Engineer: The target is a ChsH2 C-terminal OB-fold domain-containing protein from Nevskiaceae.

Target sequence: MSEPSAPPISKRRSGQVMGGAFVSDPRCVVKGDKVIGVRCAHCRYPTSPPAPWCPACQHREQVEAEFGPGGTVWASTLVQIPVGRWAPPYAMAYIDLDDGPRVIAHLEAPAILAVGTRVNIVGGDDGDLIVRLA

Starting minibinder sequence: GYDDYEYYIVMARNKDPSLWGSSPPYHLIVSLTDDGLYLVPMKKGNDDTLVVSEEPVDIADYFDYDDYEVEYARI

Predicted structure:
């Protein structure tokens, strides 16, 4: 279920909600130049950050996995609003990591990259994944 | 200010790779509130004042899912 044709944006994966108070959800855990997630024990579907069950086959057993450092830009854009500590303009991209999964990241430079551009994970920045041109 | 809202980026690209040059990927930014999703308009030119739309939106109204693939994430 990694790329359904019409996912509603209003739905969020099940997770941590504390009675309407804002709670910072972990977006990524990075170790060096790898992002940490899981693979489904049944179908090997990769997920980062981990979900409570496999999005592809709904099996609950998953094993820890590392992903990266290399990937390919799925799409990128330049964001023009300040969010958290990020002052505009800053660039964000979806990255198809070579062994999966697709992840959201900040680009190291405030400039978009064309679809298909090769990138590498640089590291994490307080839960944000950072990538740069390979 | 902007810290008062939960924001999502929604990115779309044409399913046909031959169109990526002439129809490049694009995006929307939306805010999630108790009343629904509101579009955060991105102004062009030299006026960078950004406002949230006055009425909630349905993201499905902005994409032809027959022709486009879409991703979204909280930012």
């Amino acid at each position: 279920m990694s790329e359904p044709s019409a996912p509603p944006i209003s739905k969020r994966r099940s997770g941590q909600v504390m009675g309407g108070a804002f709670v910072s959800d972990p977006r990524c855990v990075v170790k060096g130049d790898k992002v940490i997630g899981v693979r489904c024990a049944h179908c090997r579907y990769p997920t980062s950050p981990p979900a409570p069950w496999c999005p592809a086959c709904q099996h609950r057993e998953q094993v820890e996995a590392e992903f990266g450092p290399g990937g390919t830009v799925w799409a990128s854009t330049l964001v023009q609003i300040p969010v958290g500590r990020w002052a505009p303009p800053y660039a964000m991209a979806y990255i198809d990591l070579d062994d999966g999964p697709r992840v959201i990241a900040h680009l190291e430079a405030p400039a978009i990259l064309a679809v298909g551009t090769r990138v590498n994970i640089v590291g994490g920045d307080d839960g944000d994944l950072i990538v740069r041109l390979a | 200010g902007y810290d008062d809202y939960e924001y999502y980026i929604v990115m779309a690209r044409n399913k046909d790779p031959s169109l990526w040059g002439s129809s490049p990927p694009y995006h929307l930014i939306v805010s999630l509130t108790d009343d629904g999703l509101y579009l955060v308009p991105m102004k062009k030119g030299n006026d960078d004042t950004l406002v949230v739309s006055e009425e909630p939106v349905d993201i499905a109204d902005y994409f032809d899912y027959d022709d486009y693939e879409v991703e979204y994430a909280r930012i």

Analyst: All structures and binding effects here are computed estimates, and only experiments could confirm them.

Engineer: In the first round, is binding preserved, improved, or reduced following the binder replacement p.Tyr65Val?

Analyst: Greatly reduced, the prediction says. Binder Tyr65 sits in a loop and rests against target Ser5 and Ala6. With valine, the binder has no reliable placement, perhaps because the short side chain cannot span that gap. The starting design stays.

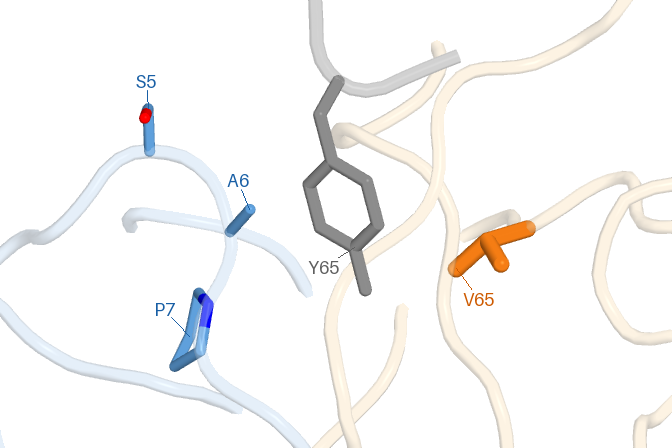
The p.Tyr65Val variant is laid onto the earlier pose, with the old side chain gray, the new one orange, and target Ser5, Ala6 and Pro7 blue. Only one of the repeated predictions is pictured each time, with dashes for its possible hydrogen bonds; the description keeps to bonds found in a majority of the models.

Engineer: What is the expected affinity change for the p.Tyr2Asn variant?

Analyst: A large decrease. The binder's loop residue Tyr2 covers target Ile81 and Pro82. Small, polar asparagine is probably a poor partner for that nonpolar patch, and no dependable complex emerges.

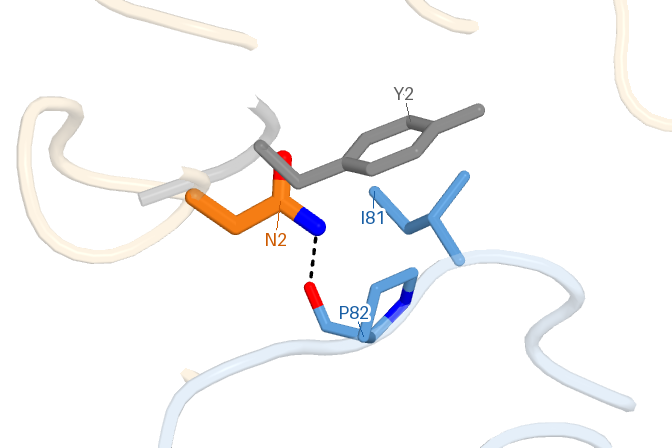
The p.Tyr2Asn replacement is shown beside target Ile81 and Pro82.

Engineer: How would you describe the impact of p.Tyr8Lys on binding?

Analyst: Strongly negative, as modelled. Tyr8, in the binder's first strand, only grazes target Ile9, so its contacts do not explain why the lysine variant finds no clear position. The ring may support the binder's own fold.

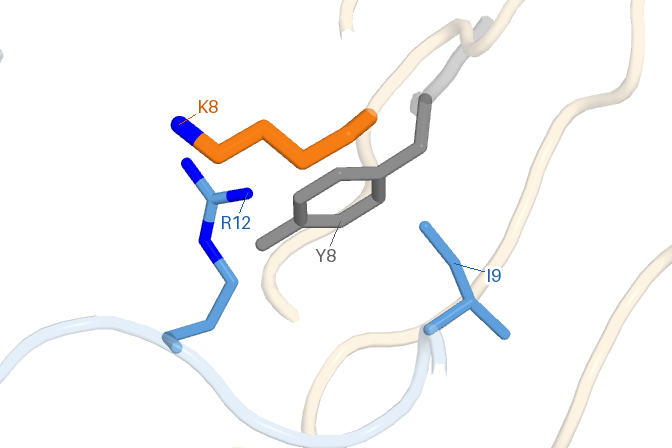
The p.Tyr8Lys variant is overlaid on the earlier pose near target Ile9 and Arg12.

Engineer: Will the target be bound less tightly after p.Tyr2Phe, p.Arg13Lys, p.Leu50Ile and p.Ile59Met?

Analyst: Yes, far less tightly, by prediction. Beforehand, binder Tyr2 and Leu50 meet target Ile81, binder Arg13 meets target Trp74, and binder Ile59 meets target Ile9. Each replacement is chemically mild, yet together they leave the docking uncertain, and none can be singled out.

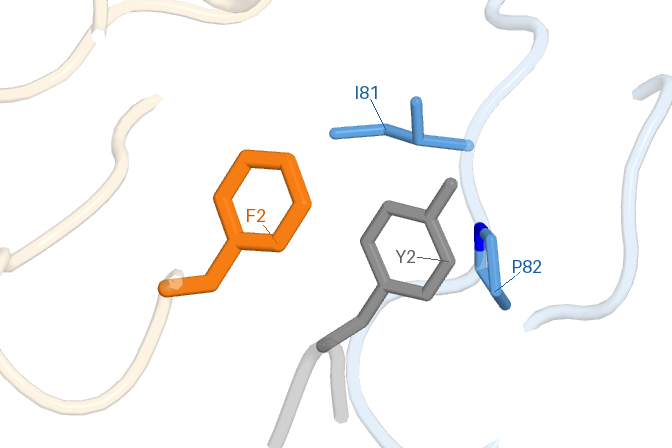
The p.Tyr2Phe replacement is laid onto the earlier pose beside target Ile81 and Pro82.

Engineer: Is the variant with p.Arg13Phe, p.His27Val, p.Glu69Met and p.Tyr72Leu predicted to bind more strongly?

Analyst: No, it appears to bind much more weakly, with no settled arrangement. Binder His27 hydrogen bonds to target Thr77, which a valine side chain cannot do. Binder Arg13 and Glu69 flank target Trp74, and binder Tyr72 lies against target Pro7 and Ile9. Making all these positions nonpolar may disturb several fits at once.

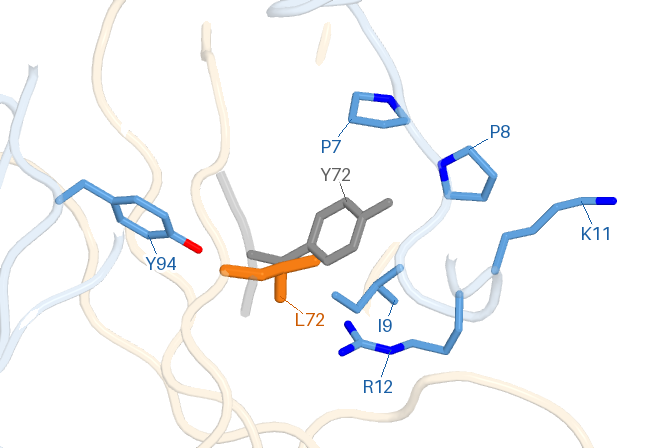
The p.Tyr72Leu replacement is overlaid on the earlier pose near target Pro7, Ile9 and Tyr94.

Engineer: Is binding preserved, improved, or reduced following p.Asp3Gln, p.Arg13Met, p.Glu69Leu and p.Arg74Asp?

Analyst: Sharply reduced in the model, which cannot place the variant reliably. Binder Asp3 has no lasting contact to lose, but the side chains flanking target Trp74 change again. Binder Arg74 also forms a salt bridge with target Asp25, and aspartate could turn that attraction into repulsion.

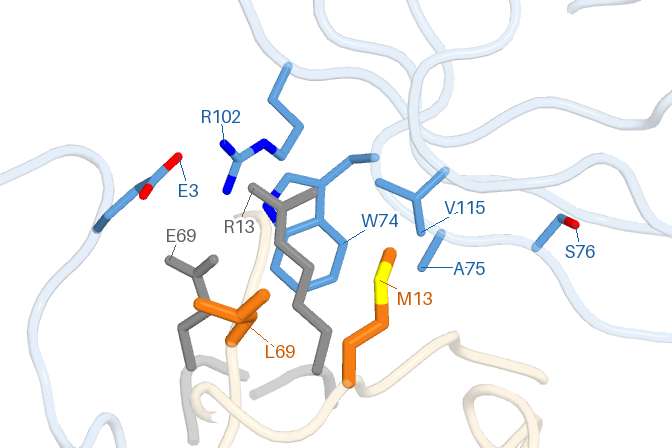
The p.Arg13Met and p.Glu69Leu replacements are laid onto the earlier pose around target Trp74, Arg102 and Val115.

Engineer: What affinity change is expected from p.Asp3Tyr, p.Tyr65Glu, p.Glu71Asp and p.Tyr72Trp?

Analyst: A large decrease, with no trustworthy pose. Glu71, in the binder's fourth strand, touches target Trp74 and Tyr94 and pairs with target Arg102. Aspartate keeps the charge but may fall short. Losing the ring at binder position 65 or enlarging the one at 72 could matter too.

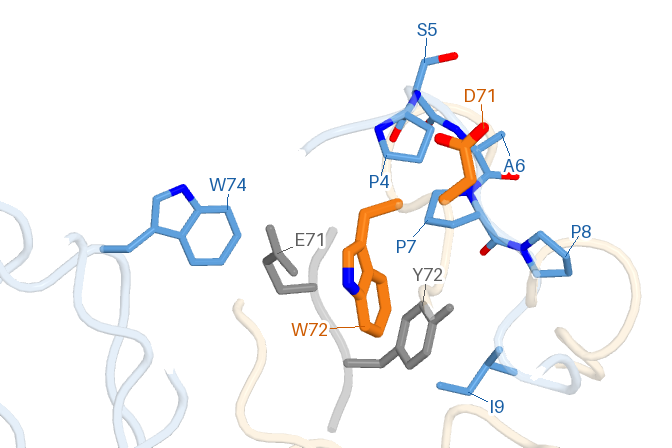
The p.Tyr72Trp and p.Glu71Asp replacements are overlaid on the earlier pose near target Pro7, Ile9 and Trp74.

Engineer: How would you describe the impact of p.Glu69Lys alone?

Analyst: Very negative, according to the prediction. Binder Glu69 leans on target Trp74, and with lysine the complex is poorly defined. Target Arg102 and binder Arg13 already lie close together in this region, so another positive charge is plausibly unwelcome.

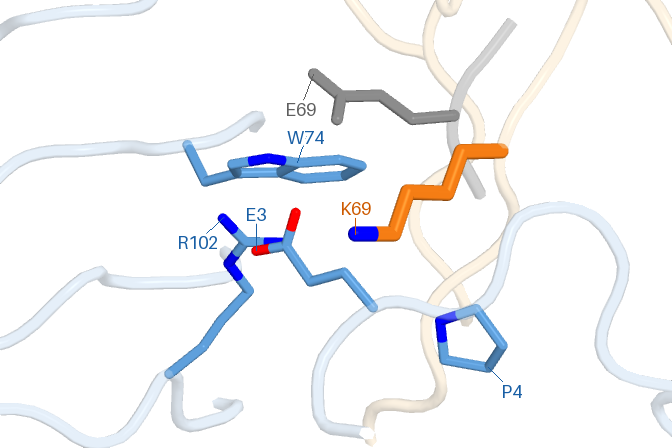
The p.Glu69Lys variant is laid onto the earlier pose near target Trp74 and Arg102.

Engineer: Will the target be bound less tightly after p.Arg13Leu, p.Leu37Ile, p.Arg74Glu and p.Ile75Val?

Analyst: Yes, much weaker binding is expected, and no convincing placement appears. Glutamate at binder position 74 cannot keep the salt bridge to target Asp25, and valine at 75 offers less surface to target Val83 and Met92. The binder's Arg13 and Leu37, against target Trp74 and Ile9 respectively, also change, so the cause stays open.

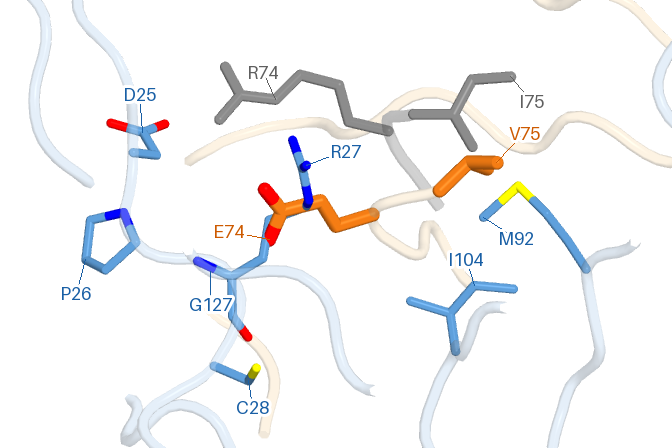
The p.Arg74Glu and p.Ile75Val replacements are overlaid on the earlier pose near target Asp25, Arg27 and Met92.

Engineer: Is the p.Tyr72Phe variant predicted to bind the target more strongly?

Analyst: Yes, it appears to, and it becomes the best design so far. Removing the hydroxyl preserves this strand residue's backbone hydrogen bond to target Tyr94, though the ring leaves target Pro7 and Ile9. The binder shifts, and its Tyr2 and Tyr7 lose contacts around target Ile81. Those losses do not explain a gain, but phenylalanine may let the strand settle more comfortably.

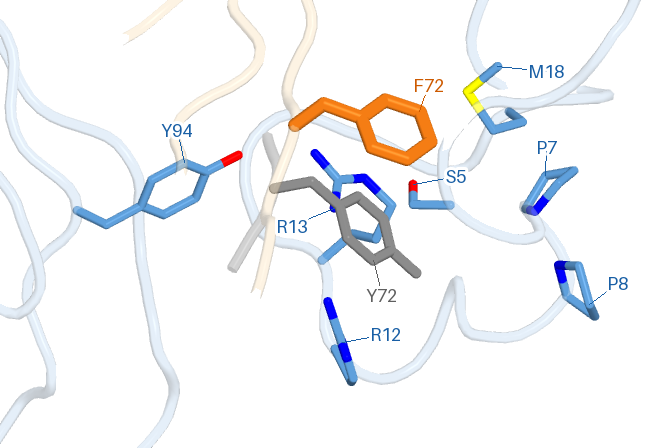
The p.Tyr72Phe replacement is shown with target Pro7, Arg12 and Tyr94.

Engineer: With Phe72 carried forward, is binding preserved, improved, or reduced following p.Ala60Val?

Analyst: Greatly reduced, as computed. The binder's loop residue Ala60 has no regular target partner, while valine just brushes target Pro7. The pose moves, bringing binder Tyr7 against target Ile81 and binder Leu50 against target Gln80. These added contacts leave the decline unexplained.

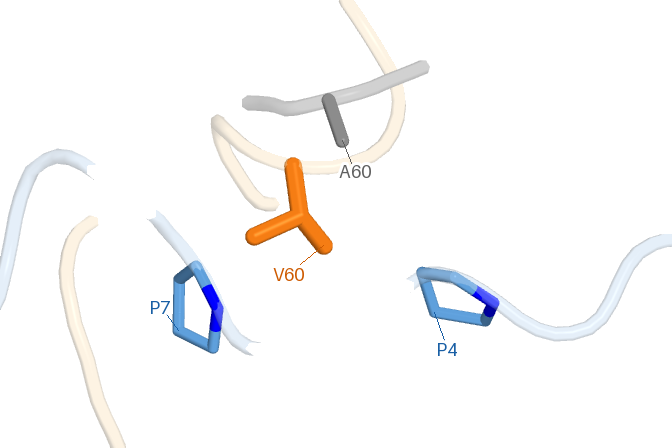
The p.Ala60Val replacement is shown near target Pro4 and Pro7, with the old binder laid onto the new pose.

Engineer: What is the expected affinity change for p.Pro25Tyr, p.Asp58Leu, p.Ala73Trp and p.Arg74Ile?

Analyst: A decrease. Binder Trp73 reaches target Ser14 and still touches Tyr94 and Ile104, but the backbone hydrogen bond to Tyr94 is gone. Binder position 25 lets go of target Ala75 and Val115, position 58 loses its hydrogen bond to target Ser2, and Ile74 makes only glancing contact. The shifted binder gains a backbone bond from its Tyr26 to target Thr77, which apparently does not compensate.

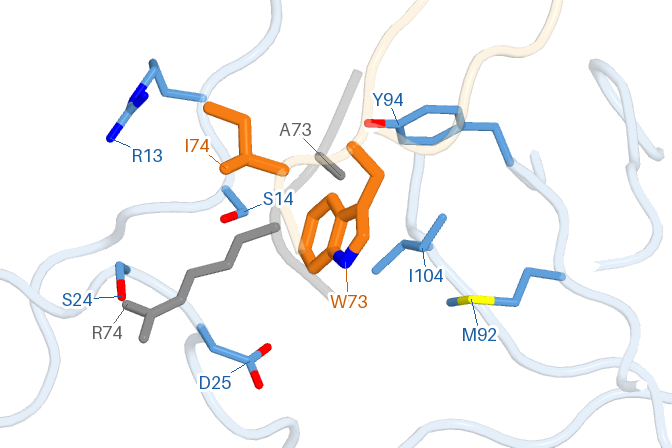
The p.Arg74Ile and p.Ala73Trp replacements are shown with target Ser14, Tyr94 and Ile104.

Engineer: How would you describe the impact of p.Pro25Tyr, p.Tyr65Trp, p.Glu71Val and p.Ala73Val?

Analyst: Strongly negative, by prediction, and the binder sits differently. Its Val71 still meets target Trp74 and Tyr94 but cannot form glutamate's salt bridges to target Arg12 and Arg102. Its Val73 keeps target Ile104 but loses the backbone bond to Tyr94. Binder Tyr25 only skims target Val115, and position 65 is now off the interface with either ring. The lost polar links are plausible causes, though neither replacement is isolated.

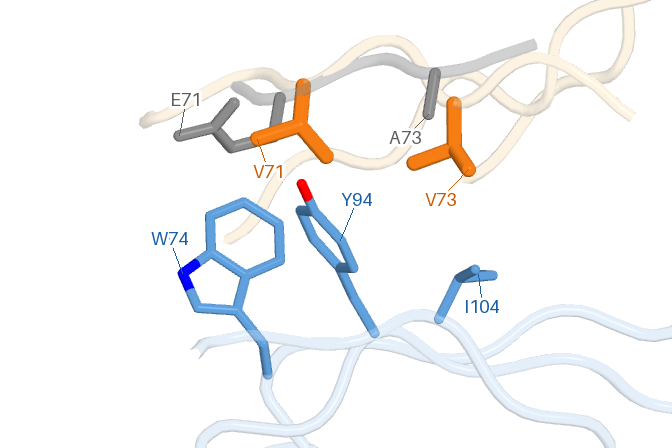
The p.Glu71Val and p.Ala73Val replacements are shown with target Trp74, Tyr94 and Ile104, with the old binder laid onto the new pose.

Engineer: Will the target be bound less tightly after p.Arg13Lys, p.Leu50Phe, p.Ile59Lys and p.Arg74Lys?

Analyst: Yes, less tightly in the model, and in a different orientation. Binder Lys13 retains arginine's hydrogen bond to the backbone of target Trp74, and binder Lys74 meets target Asp25. Binder position 50 loses target Pro82, while 59 has no steady partner either way. These modest contact changes offer no clear cause.

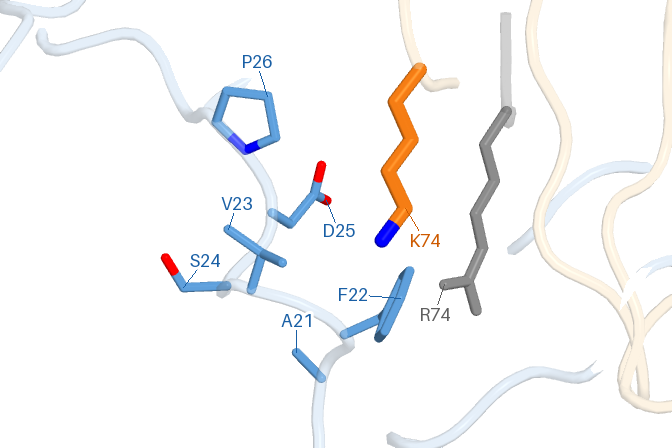
The p.Arg74Lys replacement is shown beside target Ser24, Asp25 and Pro26.

Engineer: Is the variant with p.Leu32Glu, p.Pro41Ser, p.Asp48Glu and p.Val70Leu predicted to bind more strongly?

Analyst: No, it appears to bind more weakly. As the pose shifts, the binder's longer Glu48 gains a hydrogen bond to the backbone of target Gln80. Binder positions 41 and 70 still only graze target Ile81 and Trp74 respectively, and 32 stays out of contact. The cost may lie within the binder, perhaps from losing a nonpolar strand residue or a rigid loop proline.

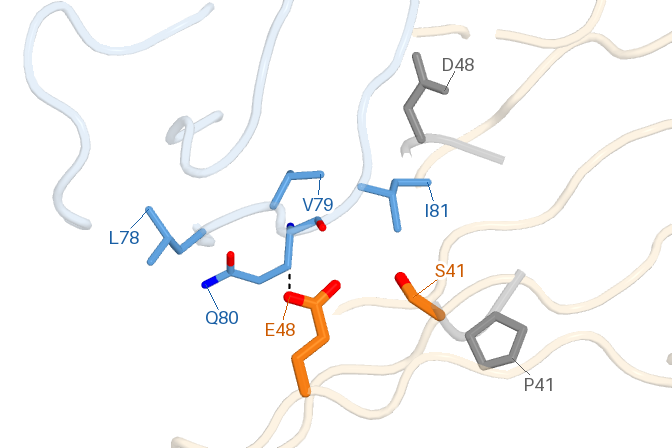
The p.Asp48Glu and p.Pro41Ser replacements are shown near target Gln80 and Ile81, with the old binder laid onto the new pose.

Engineer: Is binding preserved, improved, or reduced following p.Asp47Pro, p.Tyr65Phe, p.Val70Ile and p.Ala73Ser?

Analyst: Improved, the prediction says, making this the best design so far. Binder Ser73 keeps alanine's backbone bond to target Tyr94 and its contacts with Tyr94 and Ile104, while its small hydroxyl adds a hydrogen bond to Tyr94. Binder Pro47 and Phe65 make no lasting contact, and Ile70 only brushes target Trp74. With a shift in pose, binder Arg13 gains target Val115 and binder Met11 loses target Ala93. Serine is an attractive explanation, but the replacements share the credit.

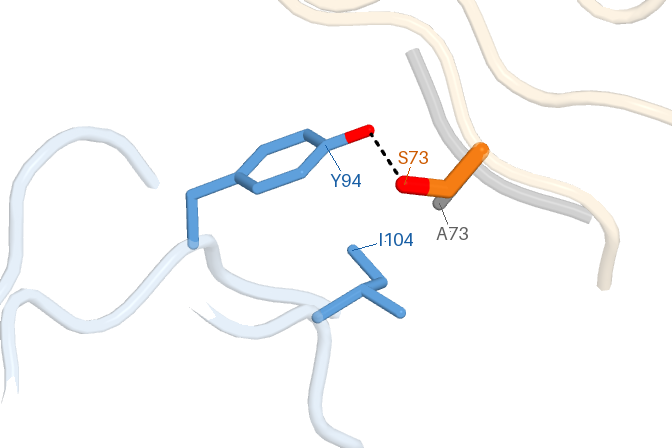
The p.Ala73Ser replacement is shown with target Tyr94 and Ile104, with the old binder laid onto the new pose.

Engineer: Building on that design, what affinity change is expected from p.Asp4Tyr, p.Tyr5Glu, p.Pro25Val and p.Ile70Leu?

Analyst: A large decrease, with no dependable docking. Binder Tyr5 rests on target Ile9, a nonpolar partner that probably suits glutamate poorly. Replacing binder Pro25 may also disturb its fit against target Ala75 and Val115. Binder Asp4 and Ile70 have only marginal contacts beforehand.

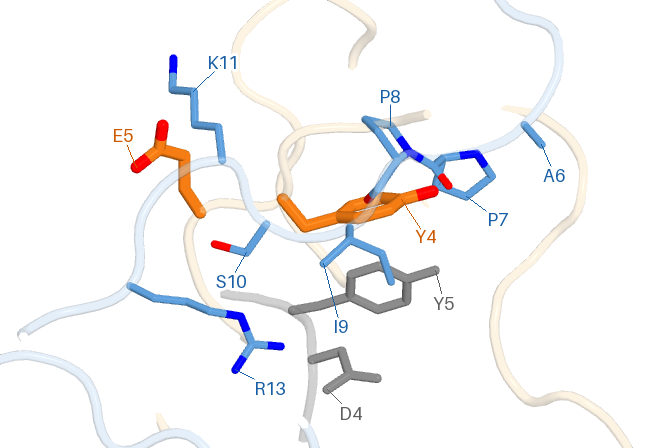
The p.Asp4Tyr and p.Tyr5Glu replacements are laid onto the earlier pose near target Pro8, Ile9 and Ser10.

Engineer: Which design is best overall?

Analyst: The one carrying p.Tyr72Phe together with p.Asp47Pro, p.Tyr65Phe, p.Val70Ile and p.Ala73Ser. It is predicted to bind far better than the start, with a well-defined interface.

Final sequence: GYDDYEYYIVMARNKDPSLWGSSPPYHLIVSLTDDGLYLVPMKKGNPDTLVVSEEPVDIADYFDFDDYEIEFSRI

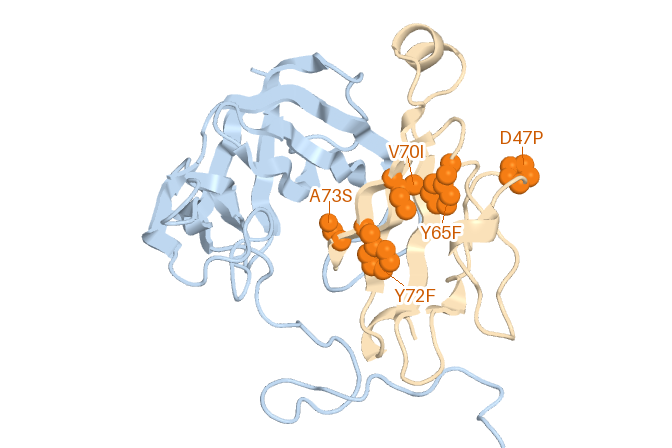
The whole final complex is shown with the target pale blue, the binder pale orange, and side chains that differ from the start as orange spheres.

Engineer: What does this target want from a binder?

Analyst: The predictions favor a binder strand held to target Tyr94 by backbone hydrogen bonds from positions 72 and 73. They prefer phenylalanine over tyrosine at 72 and suggest a small side chain at 73, where serine adds a hydrogen bond. Alongside, binder Glu71 supplies the charge and reach for target Arg102, while binder Glu69 and Arg13 flank target Trp74.

The favored design surrounds this with mostly nonpolar contacts. Binder Met11 lies across target Ala75 to Thr77, Met92 and Tyr94, and binder Trp20 and Pro25 cover target Val115. Binder Tyr2, Tyr7, Ile29, Val40 and Ile75 line the target loop from Ile81 to Val83, and binder Tyr5 and Tyr38 meet the target's N-terminal stretch. Binder His27 adds a hydrogen bond to target Thr77.

Taken singly, the predictions argue against binder Asn2, Lys8, Val60, Val65 and Lys69. With less certainty, because the replacements come in groups, they discourage bulk at 73, shortening or neutralizing Glu71, an acid at 74, and replacing Pro25. Extra contacts alone do not ensure better predicted binding.